Researcher: What surface does this antibody Fv cover on its target, a bacterial HicB-like antitoxin domain protein?

Modeller: The heavy chain lies over a helix and the loop after it, while the light chain covers neighbouring strands and another loop. These structures and binding outcomes are all computed, with no binder made or assayed.

Researcher: The target sequence is: MHAVNTLEFDPMRQVVISRGESGYWIAECPSLPGCVSQGLTREEAIRNIKAAIALFIETLKDDGLAVPDDTFETTVIAV

The starting design is: VH: QVQLQESGGGLVNLGGSMTLSCVASGFKSPNGFTSWVRQTPEKTLELVAAIRGKRSHTYYPDTLKGRVTISRDNAKKTLYLQMSSLNFEDTALYYCARLNILTGALGYWGQGTTVTVSS VL: DIELTQSPPSLPVSLGDQVSISCRSSQSLLSFSGINFLHWYLQKPGQSPKLVIYKASNRASGVPDRFSGSGSGTDFTLKISRVAAEDLGLYFCSQSFNNRETFGSGTKLEIK

Structure prediction before any mutation:
């Protein structure tokens, strides 16, 4: 949640961030199929996926398509 | 029914400038991801410029930065490509193309407009 | 950035043949959620490119089932099981990772 100190909640989407094969950082929003970005640094990949998510949602709405909810859950388990 | 129609091509002198237009119809919004893609005489395809979102985020390949500009006039439903300092490598068939968000691919293409750079 | 190596550059065929076209990417096009950002287009003479396969294996609307796409990561294949006259033309693979489209160099499918 990015707006905790304002007592309001911004829309939140879970993002997966990983290091790609060529040294780039890859960010993906799993709740928006096809929404992926990359960056030379982790911070750049985060900035790019934020912009990509916003544009992806805007495009869905503009095309009259449903915006999927983020129903993902993250759980850490011992193996 | 969606349609893209390019215009503004033609013969242009080495070092000159020109502006291409793409009129879009049938789309619900003018703000979709839209690109100029050119096809060289050798038939290779390359992205020239892209624009997306209501804030008009743009992208240019590094090799073209500084001499191409993509823009959009929403009232006219028209996409523009301004090119300057034209050289022989800019001779190509220029397509306007638009992303289909469901496929993730350029699903809508115009018929293209030809630019020929001569001396 | 992402280079696509397409082969062969020319593919002479007889109608009814089964053919395959290869596309290799310089980096993986597979996302965490299992999506491959690899697409195939057909450009018939005098026409603009038309989408045939998207996301590696999905046929675009109106594309007959003799077309199939396969592969994942860096290696992709377009197969046509019974080449018809309307299938002739120039085929391109393309990647859309990070909305910075690049294209393979093309494969011309033509009659022997």
């Amino acid at each position: 949640m990015h707006a905790v100190n304002t007592l309001e909640f911004d829309p939140m989407r879970q993002v997966v961030i990983s290091r790609g094969e060529s040294g780039y950082w890859i960010a993906e929003c799993p709740s928006l199929p096809g929404c992926v970005s990359q960056g030379l640094t982790r911070e750049e990949a985060i900035r790019n996926i934020k912009a990509a998510i916003a544009l992806f949602i805007e495009t869905l709405k503009d095309d009259g398509l449903a915006v999927p909810d983020d129903t993902f859950e993250t759980t850490v388990i011992a193996v | 029914q969606v349609q893209l129609q390019e215009s503004g091509g033609g013969l242009v002198n080495l070092g000159g400038s020109m502006t291409l237009s793409c009129v879009a119809s049938g789309f619900k919004s003018p703000n979709g991801f839209t690109s100029w893609v050119r096809q060289t005489p050798e038939k290779t395809l390359e992205l020239v410029a892209a624009i997306r979102g209501k804030r008009s985020h743009t992208y240019y390949p590094d090799t073209l930065k500084g001499r191409v500009t993509i823009s959009r006039d929403n009232a006219k439903k028209t996409l523009y490509l301004q090119m300057s300092s034209l050289n022989f490598e800019d001779t190509a068939l220029y397509y306007c193309a638009r992303l289909n968000i469901l496929t993730g691919a350029l699903g809508y293409w115009g018929q293209g407009t030809t630019v020929t750079v001569s001396s | 950035d992402i280079e696509l190596t397409q082969s062969p550059p020319s593919l002479p065929v007889s109608l009814g043949d089964q053919v395959s076209i290869s596309c290799r990417s310089s980096q993986s096009l597979l996302s965490f959620s299992g999506i491959n950002f690899l697409h195939w287009y057909l450009q018939k003479p005098g026409q603009s490119p038309k989408l045939v396969i998207y996301k590696a294996s999905n046929r675009a609307s109106g594309v007959p089932d003799r077309f199939s796409g396969s592969g994942s990561g860096t290696d992709f294949t377009l197969k046509i099981s019974r080449v018809a006259a309307e299938d002739l033309g120039l085929y391109f693979c393309s990647q859309s990772f990070n909305n910075r489209e690049t294209f393979g160099s093309g494969t011309k499918l033509e009659i022997k």

H: and L: mark the binder's heavy and light chains, each numbered sequentially, and target residues have no prefix. Is H:G107R predicted to strengthen or weaken binding?

Modeller: Neither; predicted binding stays about the same. This CDR-H3 position makes no lasting target contact as glycine or arginine. The starting design remains the running best.

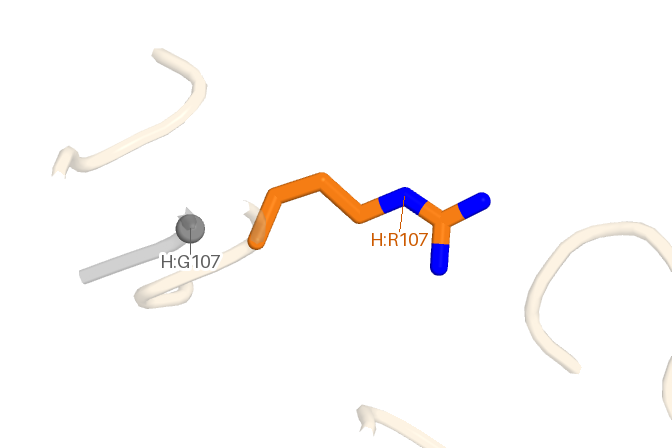
H:G107R, with the old residue gray and the new orange; target residues, blue in close-ups, are too distant to appear. Here and below, any dashes link polar atoms that lie close in one sampled model; the description keeps to bonds found in a majority of the models.

Researcher: True or false: H:R52K with H:L102W makes a weaker binder.

Modeller: True, it is predicted to be weaker. In CDR-H2, lysine rests against L55 as arginine does. In CDR-H3, tryptophan keeps L65 and adds L60, while H:F33 also reaches L55. These added contacts don't explain the loss.

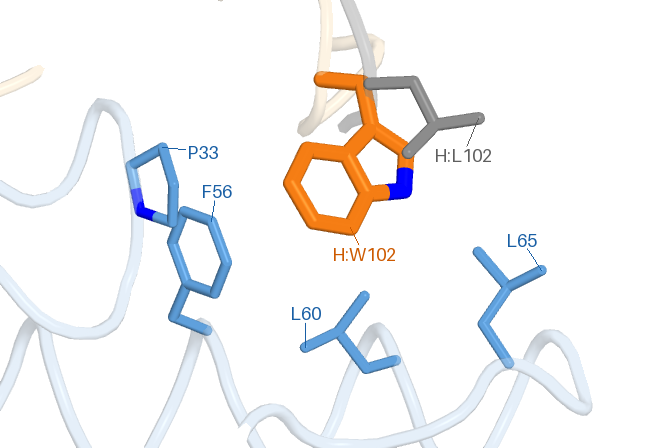
H:L102W with target residues P33, F56, L60 and L65.

Researcher: Estimate whether L:F97V improves, impairs or maintains binding.

Modeller: It likely impairs it. The CDR-L3 phenylalanine spans I26, V36 and Q38 on the strands. Valine may be too short for that, but this candidate cannot be placed reliably.

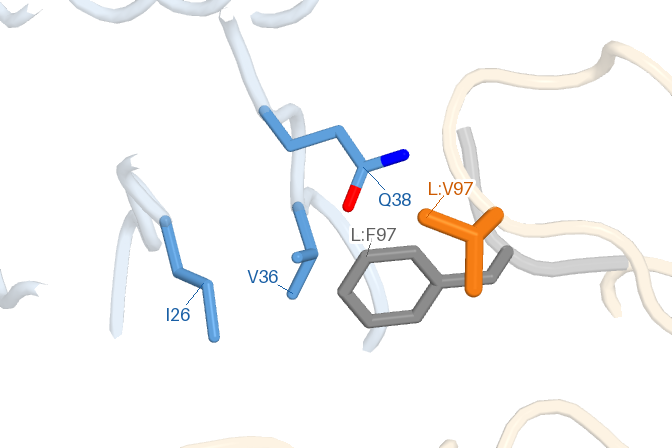
L:F97V with target residues I26, V36 and Q38.

Researcher: Does L:S31T with L:F32K do anything to binding?

Modeller: Yes, it weakens predicted binding. Both CDR-L1 positions keep their hydrogen bonds to E28, and threonine adds contact with V36. Lysine, however, lies against E28 and gives up phenylalanine's contact with V16. Losing that hydrophobic contact may be the cost, though this candidate cannot separate the mutations.

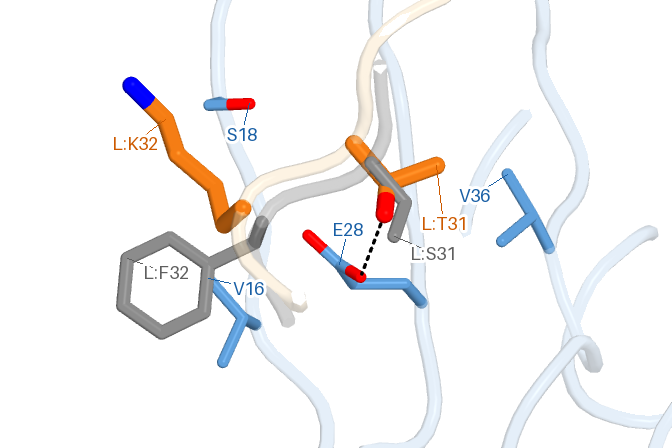
L:S31T and L:F32K with target residues V16, S18, E28 and V36.

Researcher: Is H:R52I with H:G53Y predicted to strengthen or weaken binding?

Modeller: Predicted to weaken it. Isoleucine still meets L55. Glycine grazes L55 and E58, whereas tyrosine finds no steady partner. CDR-H2 may need glycine's flexibility, the long arginine, or both.

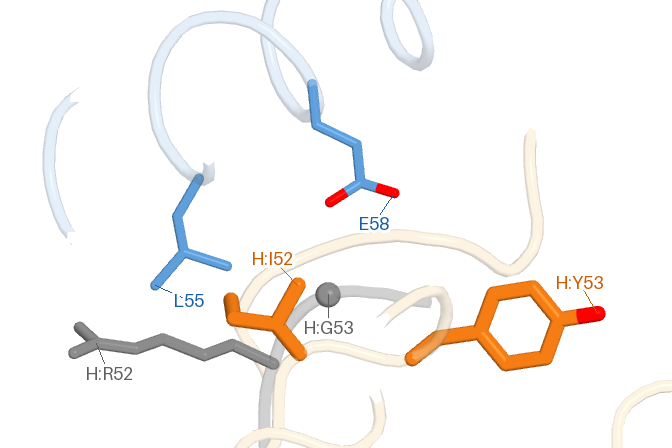
H:R52I and H:G53Y with target residues L55 and E58.

Researcher: True or false: H:I101W weakens binding.

Modeller: True, and the predicted loss is large. This CDR-H3 isoleucine nestles against F56, T59 and L60 on the helix. Tryptophan may be too bulky there, although its placement is uncertain.

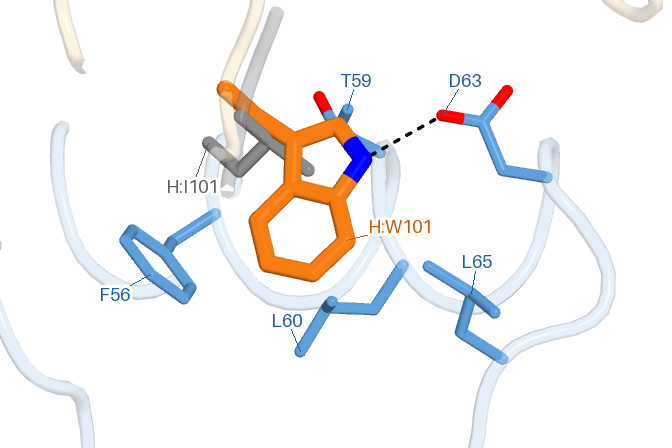
H:I101W with target residues F56, T59, L60, D63 and L65.

Researcher: Would you expect L:F97I to improve, impair or maintain binding?

Modeller: I expect it to impair binding. As with valine, no dependable arrangement emerges to replace the contacts with I26, V36 and Q38. Hydrophobicity alone seems insufficient, and this patch may prefer a broad ring.

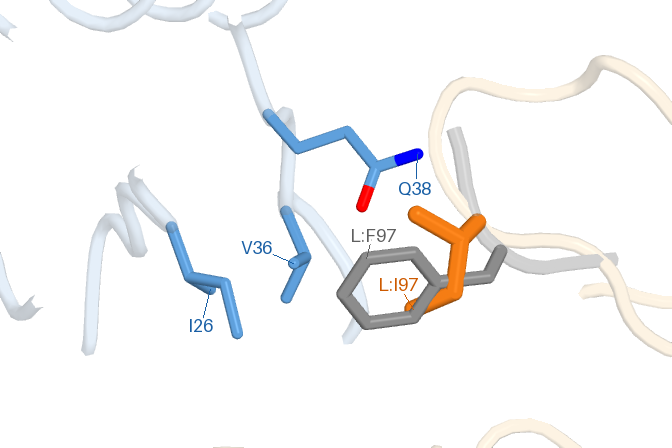
L:F97I with target residues I26, V36 and Q38.

Researcher: Does H:K28R with H:F33N change binding at all?

Modeller: Yes, it strengthens predicted binding, and this candidate becomes the running best. In CDR-H1, lysine only brushes D62, D63 and G64. Arginine settles against D63 and G64 and hydrogen-bonds to the D63 backbone, plausibly helped by its broad array of donors. Asparagine lightly touches L55 and T59, where phenylalanine has no steady contact. Either mutation could supply the gain.

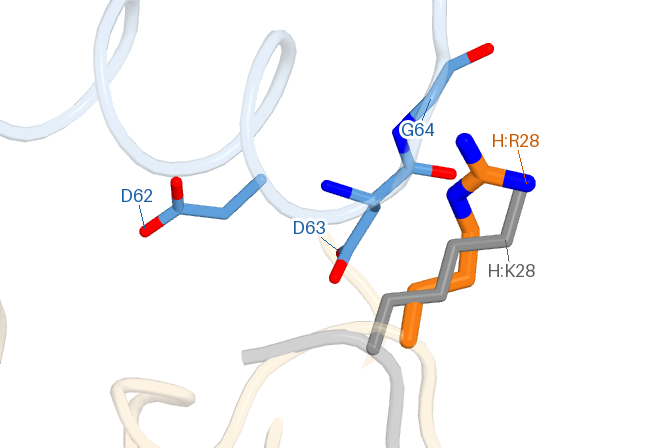
H:K28R with target residues D62, D63 and G64.

Researcher: On that design, is H:G104M with L:N98S predicted to strengthen or weaken binding?

Modeller: Neither; predicted binding hardly moves, so the pair is not kept. Methionine gives a previously unengaged CDR-H3 position contact with G34, and H:R28 picks up D62. The shorter serine only skims Q38, against which asparagine sits. These effects may cancel, or each may be small.

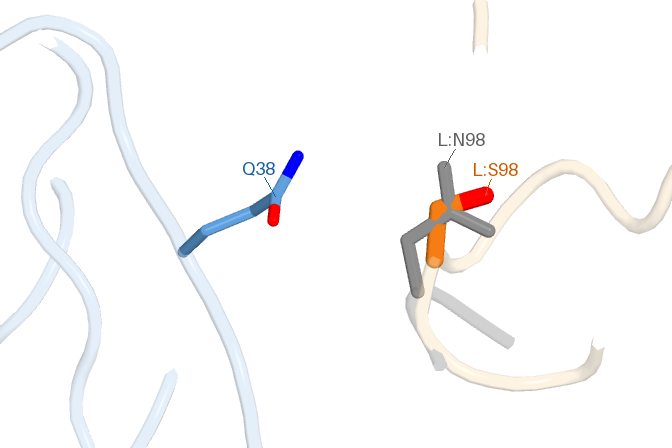
L:N98S with target residue Q38.

Researcher: True or false: H:R28Y with H:K54R gives a weaker binder.

Modeller: True, as modelled. Tyrosine loses arginine's hold on D63 and G64, although H:F27 now meets D63. In CDR-H2, H:R54 stays against E58 but trades a backbone hydrogen bond for a salt bridge. That charge pairing apparently fails to offset what is lost.

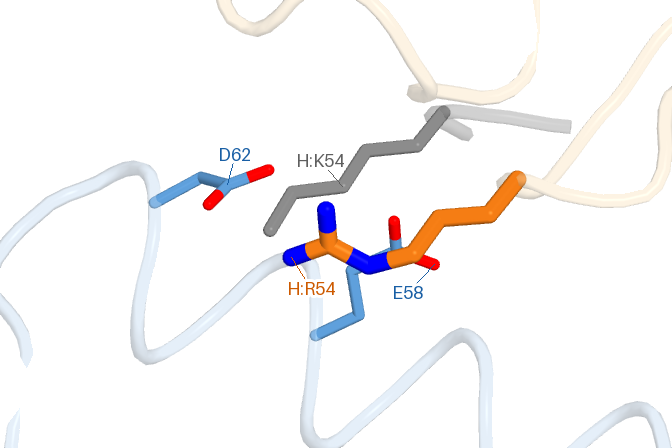
H:K54R with target residues E58 and D62.

Researcher: Estimate the effect of H:R52V with L:I35Y.

Modeller: It likely impairs binding severely. Valine still touches L55, the CDR-L1 tyrosine keeps isoleucine's partner P33, and L:Q27 gains contact with Y24. The contacts leave this drop unexplained.

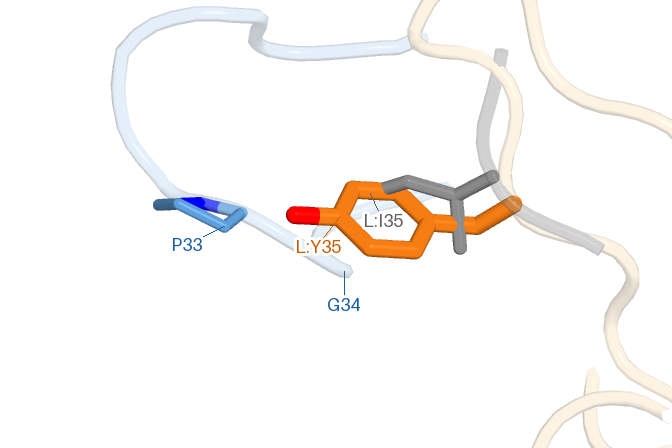
L:I35Y with target residues P33 and G34.

Researcher: Does H:I101V with L:I35T do anything to binding?

Modeller: Yes, it greatly weakens predicted binding. Both isoleucines shrink, which could loosen the heavy chain's fit against F56, T59 and L60 and the light chain's against P33. The modelled complex is too uncertain to confirm either.

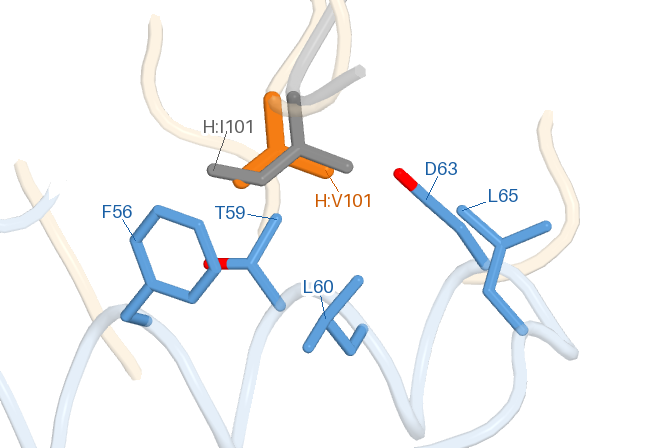
H:I101V with target residues F56, T59, L60, D63 and L65.

Researcher: Is L:F37L with L:F97W predicted to strengthen or weaken binding?

Modeller: Predicted to strengthen it, so both join the running best. Going into this candidate, L:F97 rests only on V36. Tryptophan covers I26 and V36 and hydrogen-bonds to Q38, as suits a larger ring bearing an NH donor. In CDR-L1, leucine keeps V36 but releases G34. The tryptophan is a plausible contributor, but its effect is not isolated.

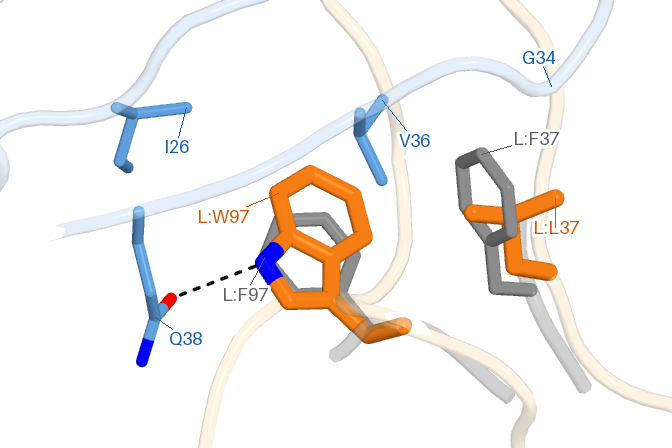
L:F97W and L:F37L with target residues I26, G34, V36 and Q38.

Researcher: True or false: L:F32N weakens binding.

Modeller: True, predicted binding falls. In the running best, phenylalanine lies across V16, S18, I26 and E28. Asparagine keeps the backbone hydrogen bond to E28 and adds a hydrogen bond to S18, but loses that packing. As with lysine, a polar side chain seems a poor substitute for the ring.

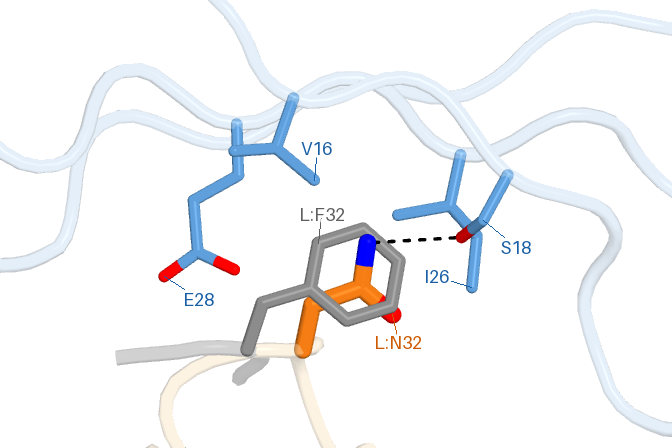
L:F32N with target residues V16, S18, I26 and E28.

Researcher: Estimate whether L:S31T alone improves, impairs or maintains binding.

Modeller: It likely improves it, and is carried forward. The contacts don't show why: serine's hydrogen bond to E28 fades to a glancing touch, and L:L37 loses V36. The result suggests L:F32K is the liability in the earlier pair, though the surrounding design differs.

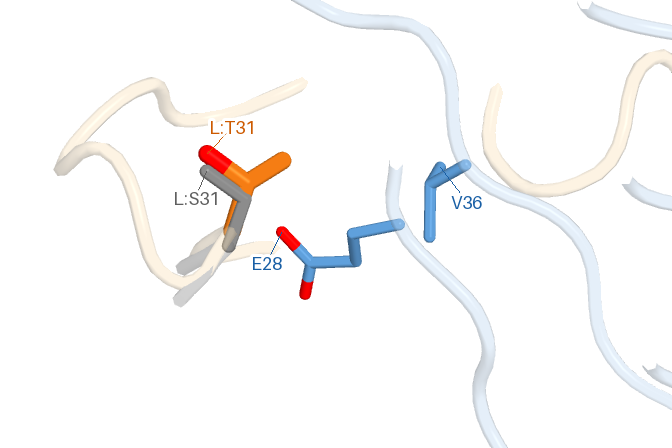
L:S31T with target residues E28 and V36.

Researcher: Which design is best overall?

Modeller: The one carrying H:K28R, H:F33N, L:S31T, L:F37L and L:F97W. It is predicted to bind far better than the start, with moderate confidence in its interface.

Its sequence is: VH: QVQLQESGGGLVNLGGSMTLSCVASGFRSPNGNTSWVRQTPEKTLELVAAIRGKRSHTYYPDTLKGRVTISRDNAKKTLYLQMSSLNFEDTALYYCARLNILTGALGYWGQGTTVTVSS VL: DIELTQSPPSLPVSLGDQVSISCRSSQSLLTFSGINLLHWYLQKPGQSPKLVIYKASNRASGVPDRFSGSGSGTDFTLKISRVAAEDLGLYFCSQSWNNRETFGSGTKLEIK

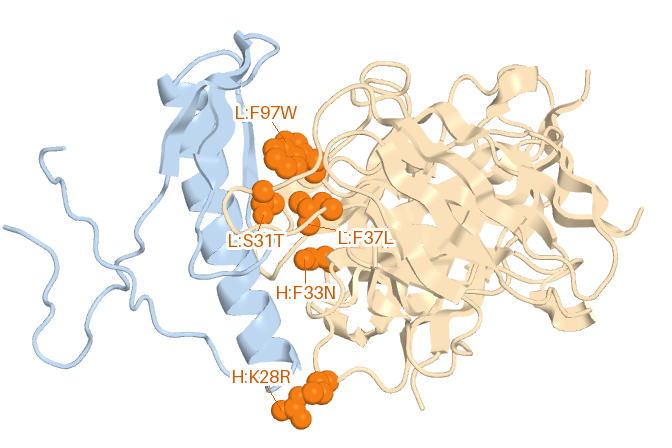
The whole final complex, with the target pale blue, the binder pale orange and side chains that differ from the start as orange spheres.

Researcher: What does this target want from a binder?

Modeller: On the helix side, the predictions favor closely fitted aliphatic residues, with H:I101 against F56, T59 and L60, and H:L102 against L65. Polar residues surround them: H:R28 at the acidic D63, H:N33 hydrogen-bonding to T59, H:R52 along L55 and H:K54 at E58. On the strands, they favor aromatic rings, with L:F32 over V16 and S18, and L:W97 over I26 and V36 while bonding to Q38. Nearby, they favor threonine at L:31 and retain L:I35 against P33.

They disfavor smaller aliphatic residues at L:97, polar replacements at L:32 and tryptophan at H:101. Every candidate replacing H:R52 or L:I35, or shrinking H:I101, also has weaker predicted binding, though always alongside another mutation. Extra contacts alone do not reliably improve the prediction.